Student: The target is an SUI1 domain-containing protein from Verrucomicrobiota, possibly just one domain of it. The site spans a helical stretch and neighbouring loops, and the binder is an antibody Fv.

Target sequence: MNENPFDKLDPSSLPPGPPPKPVVPAAKAKPKLGKIILQYERAGRGGKEVTILKGLWLESQENRMREALLKEMKRALGTGGALEAREIVLQGDRRETAKAWLLKEGFTTNL

Starting design: VH: QVQLVQSGAEVKKPGASVKVSCKASGYTFTSHMIHWVRQAPGQGLEWIGYIGPSDGDAYYNQKFKNRVTMTRDTSTSTAYMELSRLRSEDTAVYYCARDMSPDNYVILAFDIWGQGTTLTVSS VL: DIQMTQSPSSLSASVGDRVTITCKASQSDIDFDDYEVNWYQQKPGKAPKLLIYANDELASGVPSRFSGSGSGTDFTLTISPVQAEDFATYYCQQYDELPLTFGAGTKLELK

This is the structural model for those sequences.
């Protein structure tokens, strides 16, 4: 006597199932790291394109933190760059990739 | 207990300099910026600048840029502010204050204040 | 520089009252900032004490009768109910750009 094949179905293999849970009212959001202003520049740099990072976070940190951010961004974006005073200058037009990386890290941006 | 203890009151003549100390205790000195704020008699609060205690990087309000120097000594957990070419309008209480934000955040709120150092500049 | 306009400059209240102090930031050259402020209490001969940071976060040990709110360039500190120890001067402080600037203060006096 053949067993009913449906009796052997694992309930966990059924179509995706329960309705979404109600969203619990949000806990207070984590503190933001701060805002980074991204600016494209070509004129005045020998015709080279650069992406400048500036703003309050960069102005209000110790230099070691600015250097750490530069190092992380150069590694993550695969690009050259340097500090100029309290600003980061990245080689090329990196506005979109820098924005995406900065947002993922917890910064906000102007773009 | 976290505290900032400042040096005592100063009386100076115009043209002199003053150096105020701010000794921190009860927390990791190099993890928080130290800001300096002054208050002239009967007046509000005026921000002078900050020093990063780890690398000594400082930022000065442009109003004071050519007259103020901030330093620190990490071995004694002490911040210093020196104001030169004193004028009578520099008469004020000078406060050091700890930035509450840890290294990675921007809050720029002062959760711990020194008791204040009164500076009187008079002929 | 951002100017912080605080009002009123003084007010009288009785114990048990609800008090509201306002602070308005001048516009900066950066068009899209949501401004944030901190609030301090100062009693005569004493250093300021942090009450509220990031518009609406109570500082450690601050009673819940203090609350902050605001958005854009307009901010409020509310004390409800006022207690005897609350007669003091209150300052707002912006931290959206350097130099950091404070409001001129609001003196809360016993009626």
């Amino acid at each position: 006597m053949n067993e009913n094949p449906f009796d052997k179905l694992d309930p966990s293999s059924l179509p995706p199932g329960p309705p979404p849970k109600p969203v619990v009212p949000a806990a207070k959001a984590k503190p933001k790291l701060g805002k980074i202003i991204l600016q494209y520049e070509r004129a005045g740099r020998g015709g080279k394109e650069v992406t400048i990072l500036k703003g309050l976070w960069l102005e209000s940190q110790e230099n070691r933190m600015r250097e750490a951010l530069l190092k992380e961004m150069k590694r993550a974006l695969g690009t050259g760059g340097a500090l100029e005073a309290r600003e980061i200058v990245l080689q090329g037009d990196r506005r979109e990739t820098a924005k995406a990386w900065l947002l993922k890290e917890g910064f906000t941006t102007n773009l | 207990q976290v505290q900032l203890v400042q040096s005592g009151a100063e009386v100076k003549k115009p043209g002199a300099s003053v150096k105020v100390s701010c000794k921190a205790s009860g927390y990791t000195f190099t993890s928080h910026m130290i800001h300096w704020v002054r208050q002239a008699p009967g007046q509000g609060l005026e921000w002078i600048g900050y020093i990063g205690p780890s690398d000594g990087d400082a930022y000065y309000n442009q109003k004071f840029k050519n007259r103020v120097t901030m330093t620190r000594d990490t071995s004694t957990s002490t911040a210093y502010m020196e104001l030169s070419r004193l004028r009578s309008e520099d008469t004020a209480v000078y406060y050091c204050a700890r930035d509450m934000s840890p290294d990675n955040y921007v809050i720029l709120a002062f959760d711990i204040w020194g008791q204040g150092t009164t500076l009187t500049v008079s002929s | 520089d951002i100017q912080m306009t605080q009002s009123p400059s003084s007010l009288s209240a009785s114990v048990g009252d609800r008090v509201t102090i306002t602070c308005k930031a001048s516009q900066s050259d950066i068009d899209f900032d949501d401004y944030e402020v901190n609030w301090y209490q100062q009693k005569p001969g004493k250093a300021p004490k942090l009450l509220i940071y990031a518009n609406d976060e109570l500082a450690s040990g601050v009673p819940s009768r203090f609350s902050g709110s605001g958005s854009g360039t307009d901010f409020t500190l509310t004390i409800s109910p006022v207690q005897a120890e609350d007669f003091a001067t209150y300052y707002c402080q912006q931290y959206d750009e350097l130099p950091l600037t404070f409001g001129a203060g609001t003196k809360l006096e016993l009626k």

How do they meet?

Tutor: All structures and binding effects here come from computation, not measurement. Numbering is sequential along each chain, with H: and L: marking the heavy and light chains and target residues unprefixed. CDR-H2 makes polar contacts with Glu62, Arg64, Arg66 and Arg86, CDR-H3 rests against Leu56, Trp57 and the Pro31 to Leu33 loop, and CDR-L1 reaches Lys35.

Student: The first round is H:Ala58Phe/L:Phe32Arg. The alanine's backbone hydrogen-bonds to Arg86, and the phenylalanine lies against Lys35 and Asn110. Is this predicted to improve on the start?

Tutor: No, it is a step backward, so the start remains our reference. No reliable binding arrangement emerges. Arginine may be repelled by Lys35, but either mutation could be responsible.

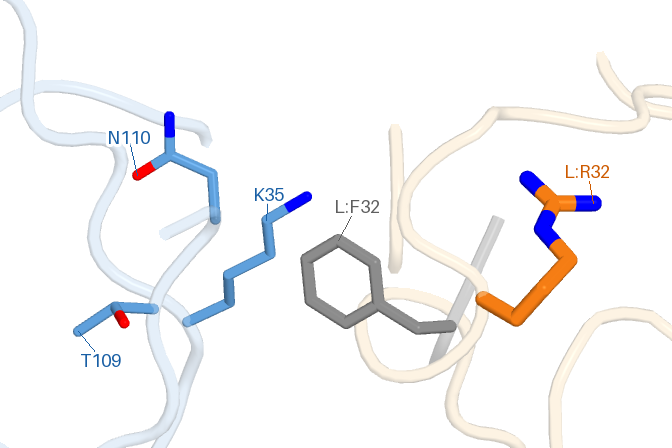
L:Phe32Arg, with the old side chain gray, the new one orange, and target Lys35, Thr109 and Asn110 blue. Throughout, dashed lines are the polar contacts of just the one model drawn; the text counts only contacts that most of the models share.

Student: L:Glu36 has no lasting contact with the target. Does L:Glu36Ala make the binder stick better?

Tutor: Yes, predicted binding improves, and this becomes the reference. Alanine makes no steady contact either, but L:Asp31 gains a backbone hydrogen bond to Lys35 and L:Tyr35 meets Lys30, while H:Ser54 leaves Arg64. Removing a charge may let this acidic loop settle differently.

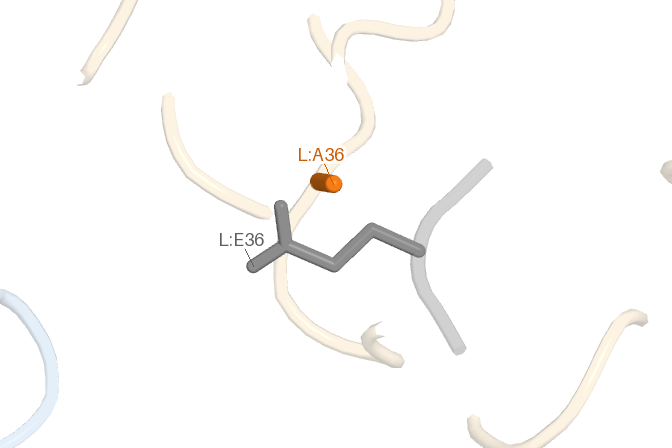
L:Glu36Ala, with no target residue near enough to draw.

Student: L:Tyr95 only grazes Leu56. Would L:Tyr95Ile hurt binding?

Tutor: Yes, it is predicted to hurt badly. Isoleucine still grazes Leu56, but the binder shifts, losing both new CDR-L1 contacts and that of H:Leu108 with Ser60. The aromatic ring probably supports the surrounding loops.

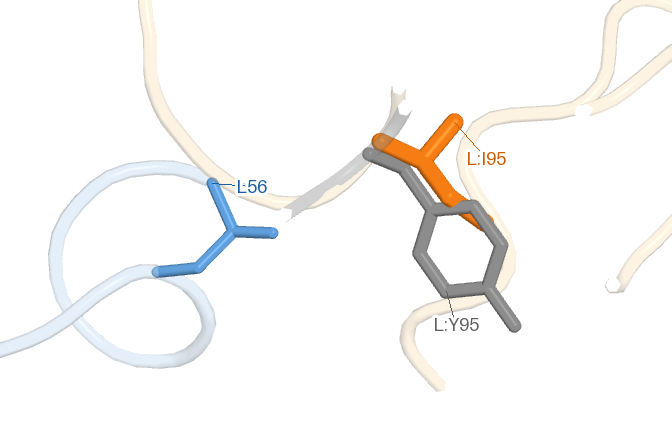
L:Tyr95Ile beside target Leu56.

Student: H:Asn104 touches Met65 and hydrogen-bonds through its backbone to Trp57. Does H:Asn104Gly favour binding or disfavour it?

Tutor: The prediction favours it, and it joins the reference. The binder repositions, and glycine's backbone bonds to both Trp57 and Gln61. The polar amide may have been a poor match for this largely nonpolar patch.

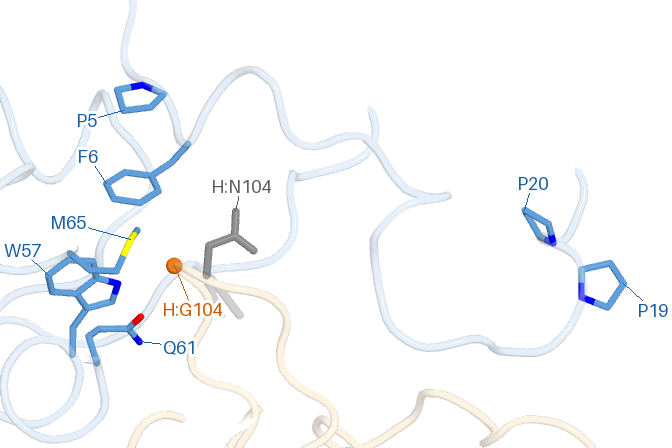
H:Asn104Gly among target residues including Phe6, Trp57, Gln61 and Met65.

Student: H:Asp103 forms a salt bridge with Arg64 but sits near the like-charged Glu62. Is H:Asp103Asn a poorer binder than the reference?

Tutor: Yes, it is modelled as poorer. Asparagine merely brushes Met65, and the shifted binder gains CDR-H3 contacts but loses the hydrogen bonds from H:Tyr50 to Glu59 and Arg86. Here the salt bridge seems to outweigh the repulsion.

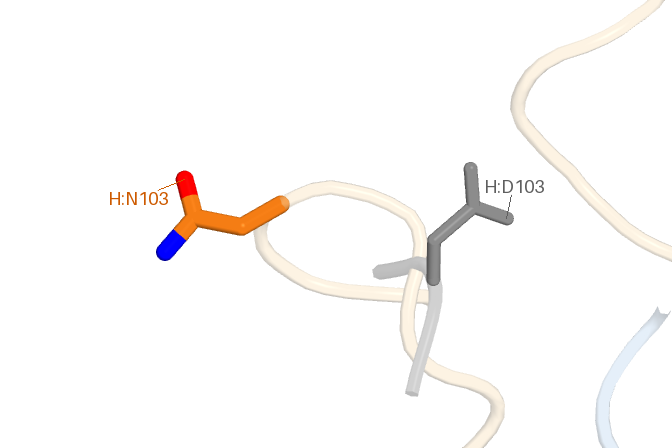
H:Asp103Asn, with the old binder laid onto the new pose and no target residue within drawing range.

Student: H:Met100 has no stable target contact. Does H:Met100Val bind less well?

Tutor: No, it is expected to bind about as well, and the reference stays. Valine makes no steady contact either, so another hydrophobic side chain appears adequate.

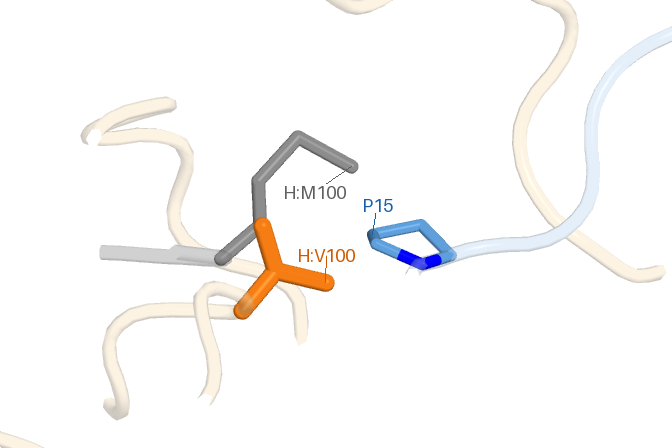
H:Met100Val near target Pro15.

Student: Back at L:Tyr95, with its faint touch on Leu56, is L:Tyr95Phe a predicted improvement?

Tutor: No, roughly equal, so tyrosine stays. The faint touch persists, and L:Asp33 gains a salt bridge with Lys35. Set beside isoleucine, this suggests that the ring matters and the hydroxyl is dispensable.

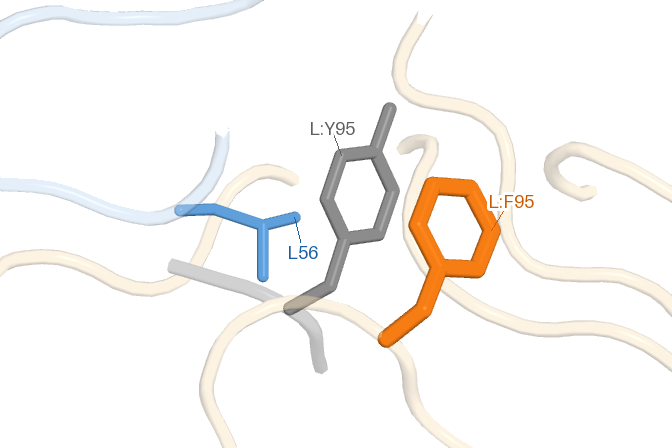
L:Tyr95Phe beside target Leu56.

Student: H:Tyr59 leans on Arg86, while L:Tyr35 has no steady contact in the current reference. Does H:Tyr59Gln/L:Tyr35Glu strengthen binding?

Tutor: No, computed binding worsens. Glutamine touches and hydrogen-bonds to Arg86, glutamate forms a salt bridge with Lys32, and the binder moves. These attractive contacts do not explain the loss, and neither mutation can be singled out.

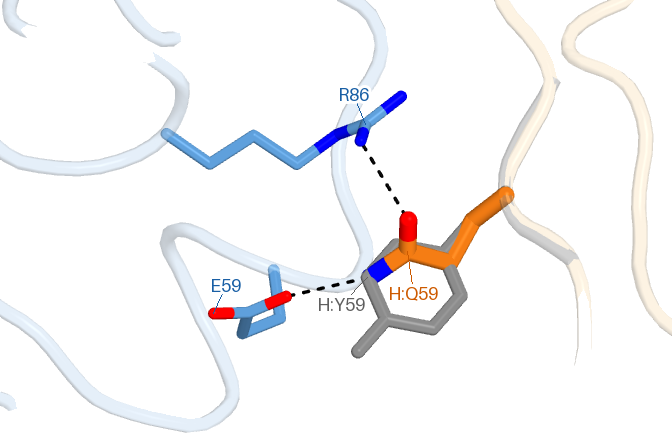
H:Tyr59Gln with target Glu59 and Arg86, the old binder laid onto the new pose.

Student: H:Met100 still lacks a steady partner on the target. Would H:Met100Asn hurt?

Tutor: Yes, the predicted loss is large. Asparagine finds no partner either, but the binder shifts. Despite new CDR-H3 contacts, H:Met33 leaves Gln61 and H:Tyr50 leaves Glu59 and Ser60. Since valine is tolerated, hydrophobic packing here probably holds the loop in shape.

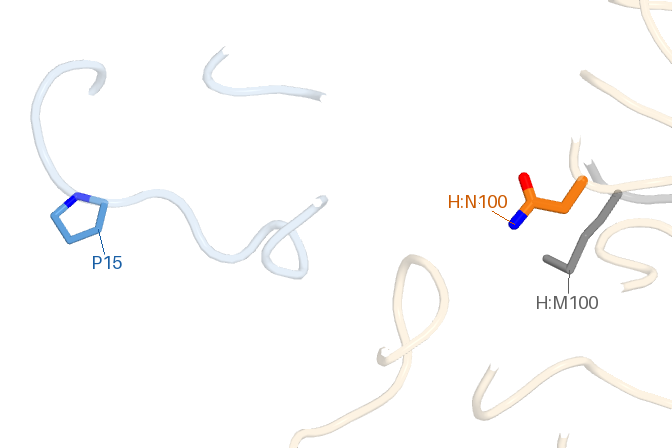
H:Met100Asn near target Pro15.

Student: H:Gly52 just reaches Glu62, and L:Ile30 has no persistent target contact. Does H:Gly52Ser/L:Ile30Pro favour binding or disfavour it?

Tutor: It strongly disfavours it in the model. Serine touches and hydrogen-bonds to Glu62, but the binder moves, and H:Tyr50 loses its bonds to Glu59 and Arg86. Serine might crowd CDR-H2, or proline might distort CDR-L1; this round cannot separate them.

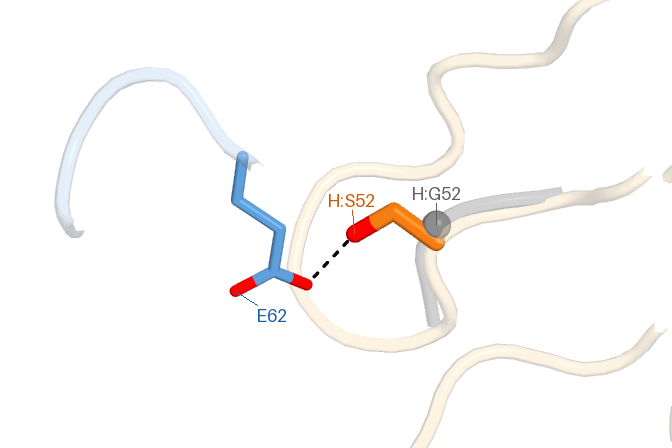
H:Gly52Ser with target Glu62, the old binder laid onto the new pose.

Student: H:Gly104 makes backbone hydrogen bonds to Trp57 and Gln61, and L:Asp31 now only skims Lys35. Is H:Gly104Leu/L:Asp31Tyr a poorer binder?

Tutor: No, it is predicted to be better and becomes the reference. Leucine keeps the Trp57 bond and nestles against Met65, while tyrosine makes a backbone bond to Lys35 and lies against Asn110. H:Val106 also gains Ser60 and Gln61, though H:Leu108 leaves Leu56. Added packing plausibly helps, but the credit belongs to the pair.

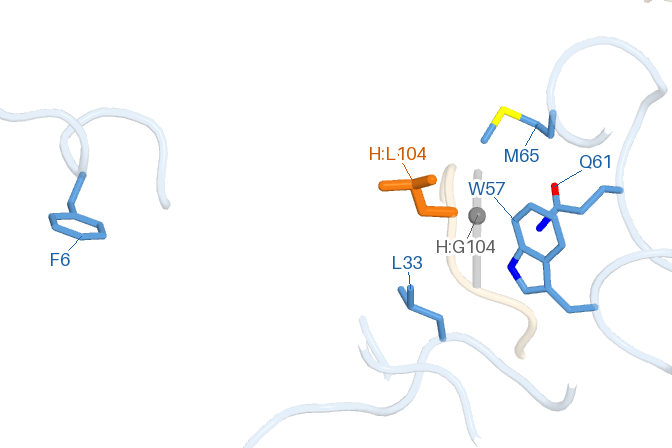
H:Gly104Leu among target Phe6, Leu33, Trp57, Gln61 and Met65.

Student: H:Ala58 holds Arg86 by a backbone hydrogen bond. Does H:Ala58Pro bind less well?

Tutor: Yes, less well, by prediction. That bond survives, but H:Val106 loses touch with Gln61. Proline may strain the backbone, though the contacts explain little.

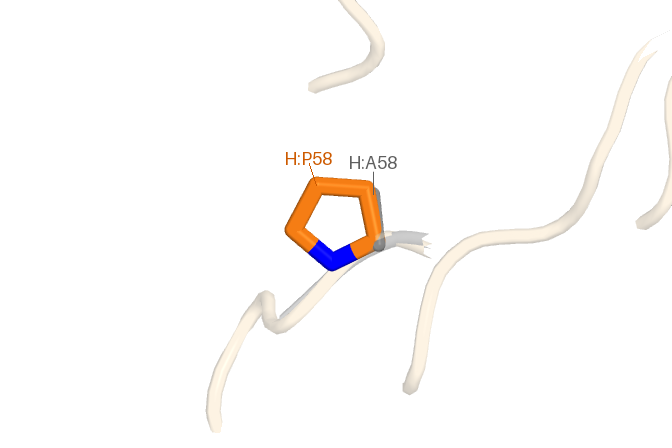
H:Ala58Pro, with the old binder laid onto the new pose and no target residue near enough to draw.

Student: L:Asp33 sits against Lys35 and Thr108, hydrogen-bonding to the latter. Is L:Asp33Lys expected to improve on the reference?

Tutor: No, it is a large step backward. Lysine makes no steady contact, and as the binder shifts, L:Tyr35 leaves Lys32 and H:Tyr59 leaves Glu59. A positive charge probably suits this lysine-rich surface poorly.

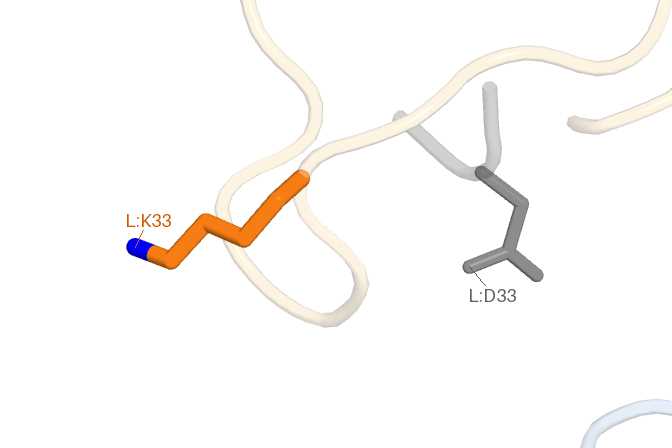
L:Asp33Lys, with the old binder laid onto the new pose and no target residue within drawing range.

Student: L:Ala54 in CDR-L2 makes no consistent target contact. Does L:Ala54Tyr make the binder stick better?

Tutor: No, predicted binding is far worse, and the complex cannot be placed with confidence. The bulky ring may crowd neighbouring loops or the target, but no contacts are available to confirm that.

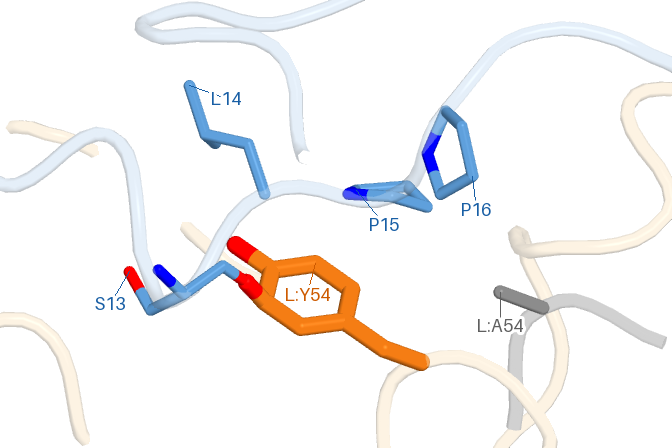
L:Ala54Tyr near target Ser13, Leu14, Pro15 and Pro16.

Student: Which design comes out best overall?

Tutor: The one carrying H:Asn104Leu/L:Asp31Tyr/L:Glu36Ala relative to the start. It is predicted to bind far better, with a confidently modelled interface.

Final design: VH: QVQLVQSGAEVKKPGASVKVSCKASGYTFTSHMIHWVRQAPGQGLEWIGYIGPSDGDAYYNQKFKNRVTMTRDTSTSTAYMELSRLRSEDTAVYYCARDMSPDLYVILAFDIWGQGTTLTVSS VL: DIQMTQSPSSLSASVGDRVTITCKASQSDIYFDDYAVNWYQQKPGKAPKLLIYANDELASGVPSRFSGSGSGTDFTLTISPVQAEDFATYYCQQYDELPLTFGAGTKLELK

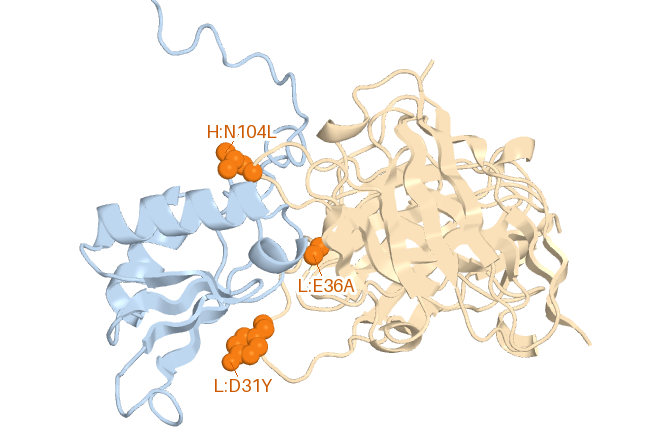
The whole final complex, with the target pale blue, the binder pale orange and side chains that differ from the start as orange spheres.

Student: What does this target want from a binder?

Tutor: The predictions favour a polar CDR-H2, with H:Tyr50 hydrogen-bonding to Glu59 and Arg86 and the acidic H:Asp57 pairing with Arg66 and Arg86. Beside it, they favour a hydrophobic CDR-H3: H:Leu104 on Met65, H:Tyr105 along Pro31 to Leu33, and H:Val106 on Leu56 and Trp57. Most of these roles are read from contacts rather than isolated by mutation.

On the light chain, they favour L:Tyr31 against Asn110, in company with H:Leu104, and the acidic L:Asp33 and L:Asp96 around Lys35. Behind the contacts, they prefer alanine to glutamate at L:36, an aromatic ring at L:95 and a hydrophobic side chain at H:100.

They disfavour a positive charge at L:33, tyrosine's bulk at L:54, proline at H:58 and asparagine at H:100 or H:103. They also caution against trusting one new polar contact when the rest of the interface shifts along with it.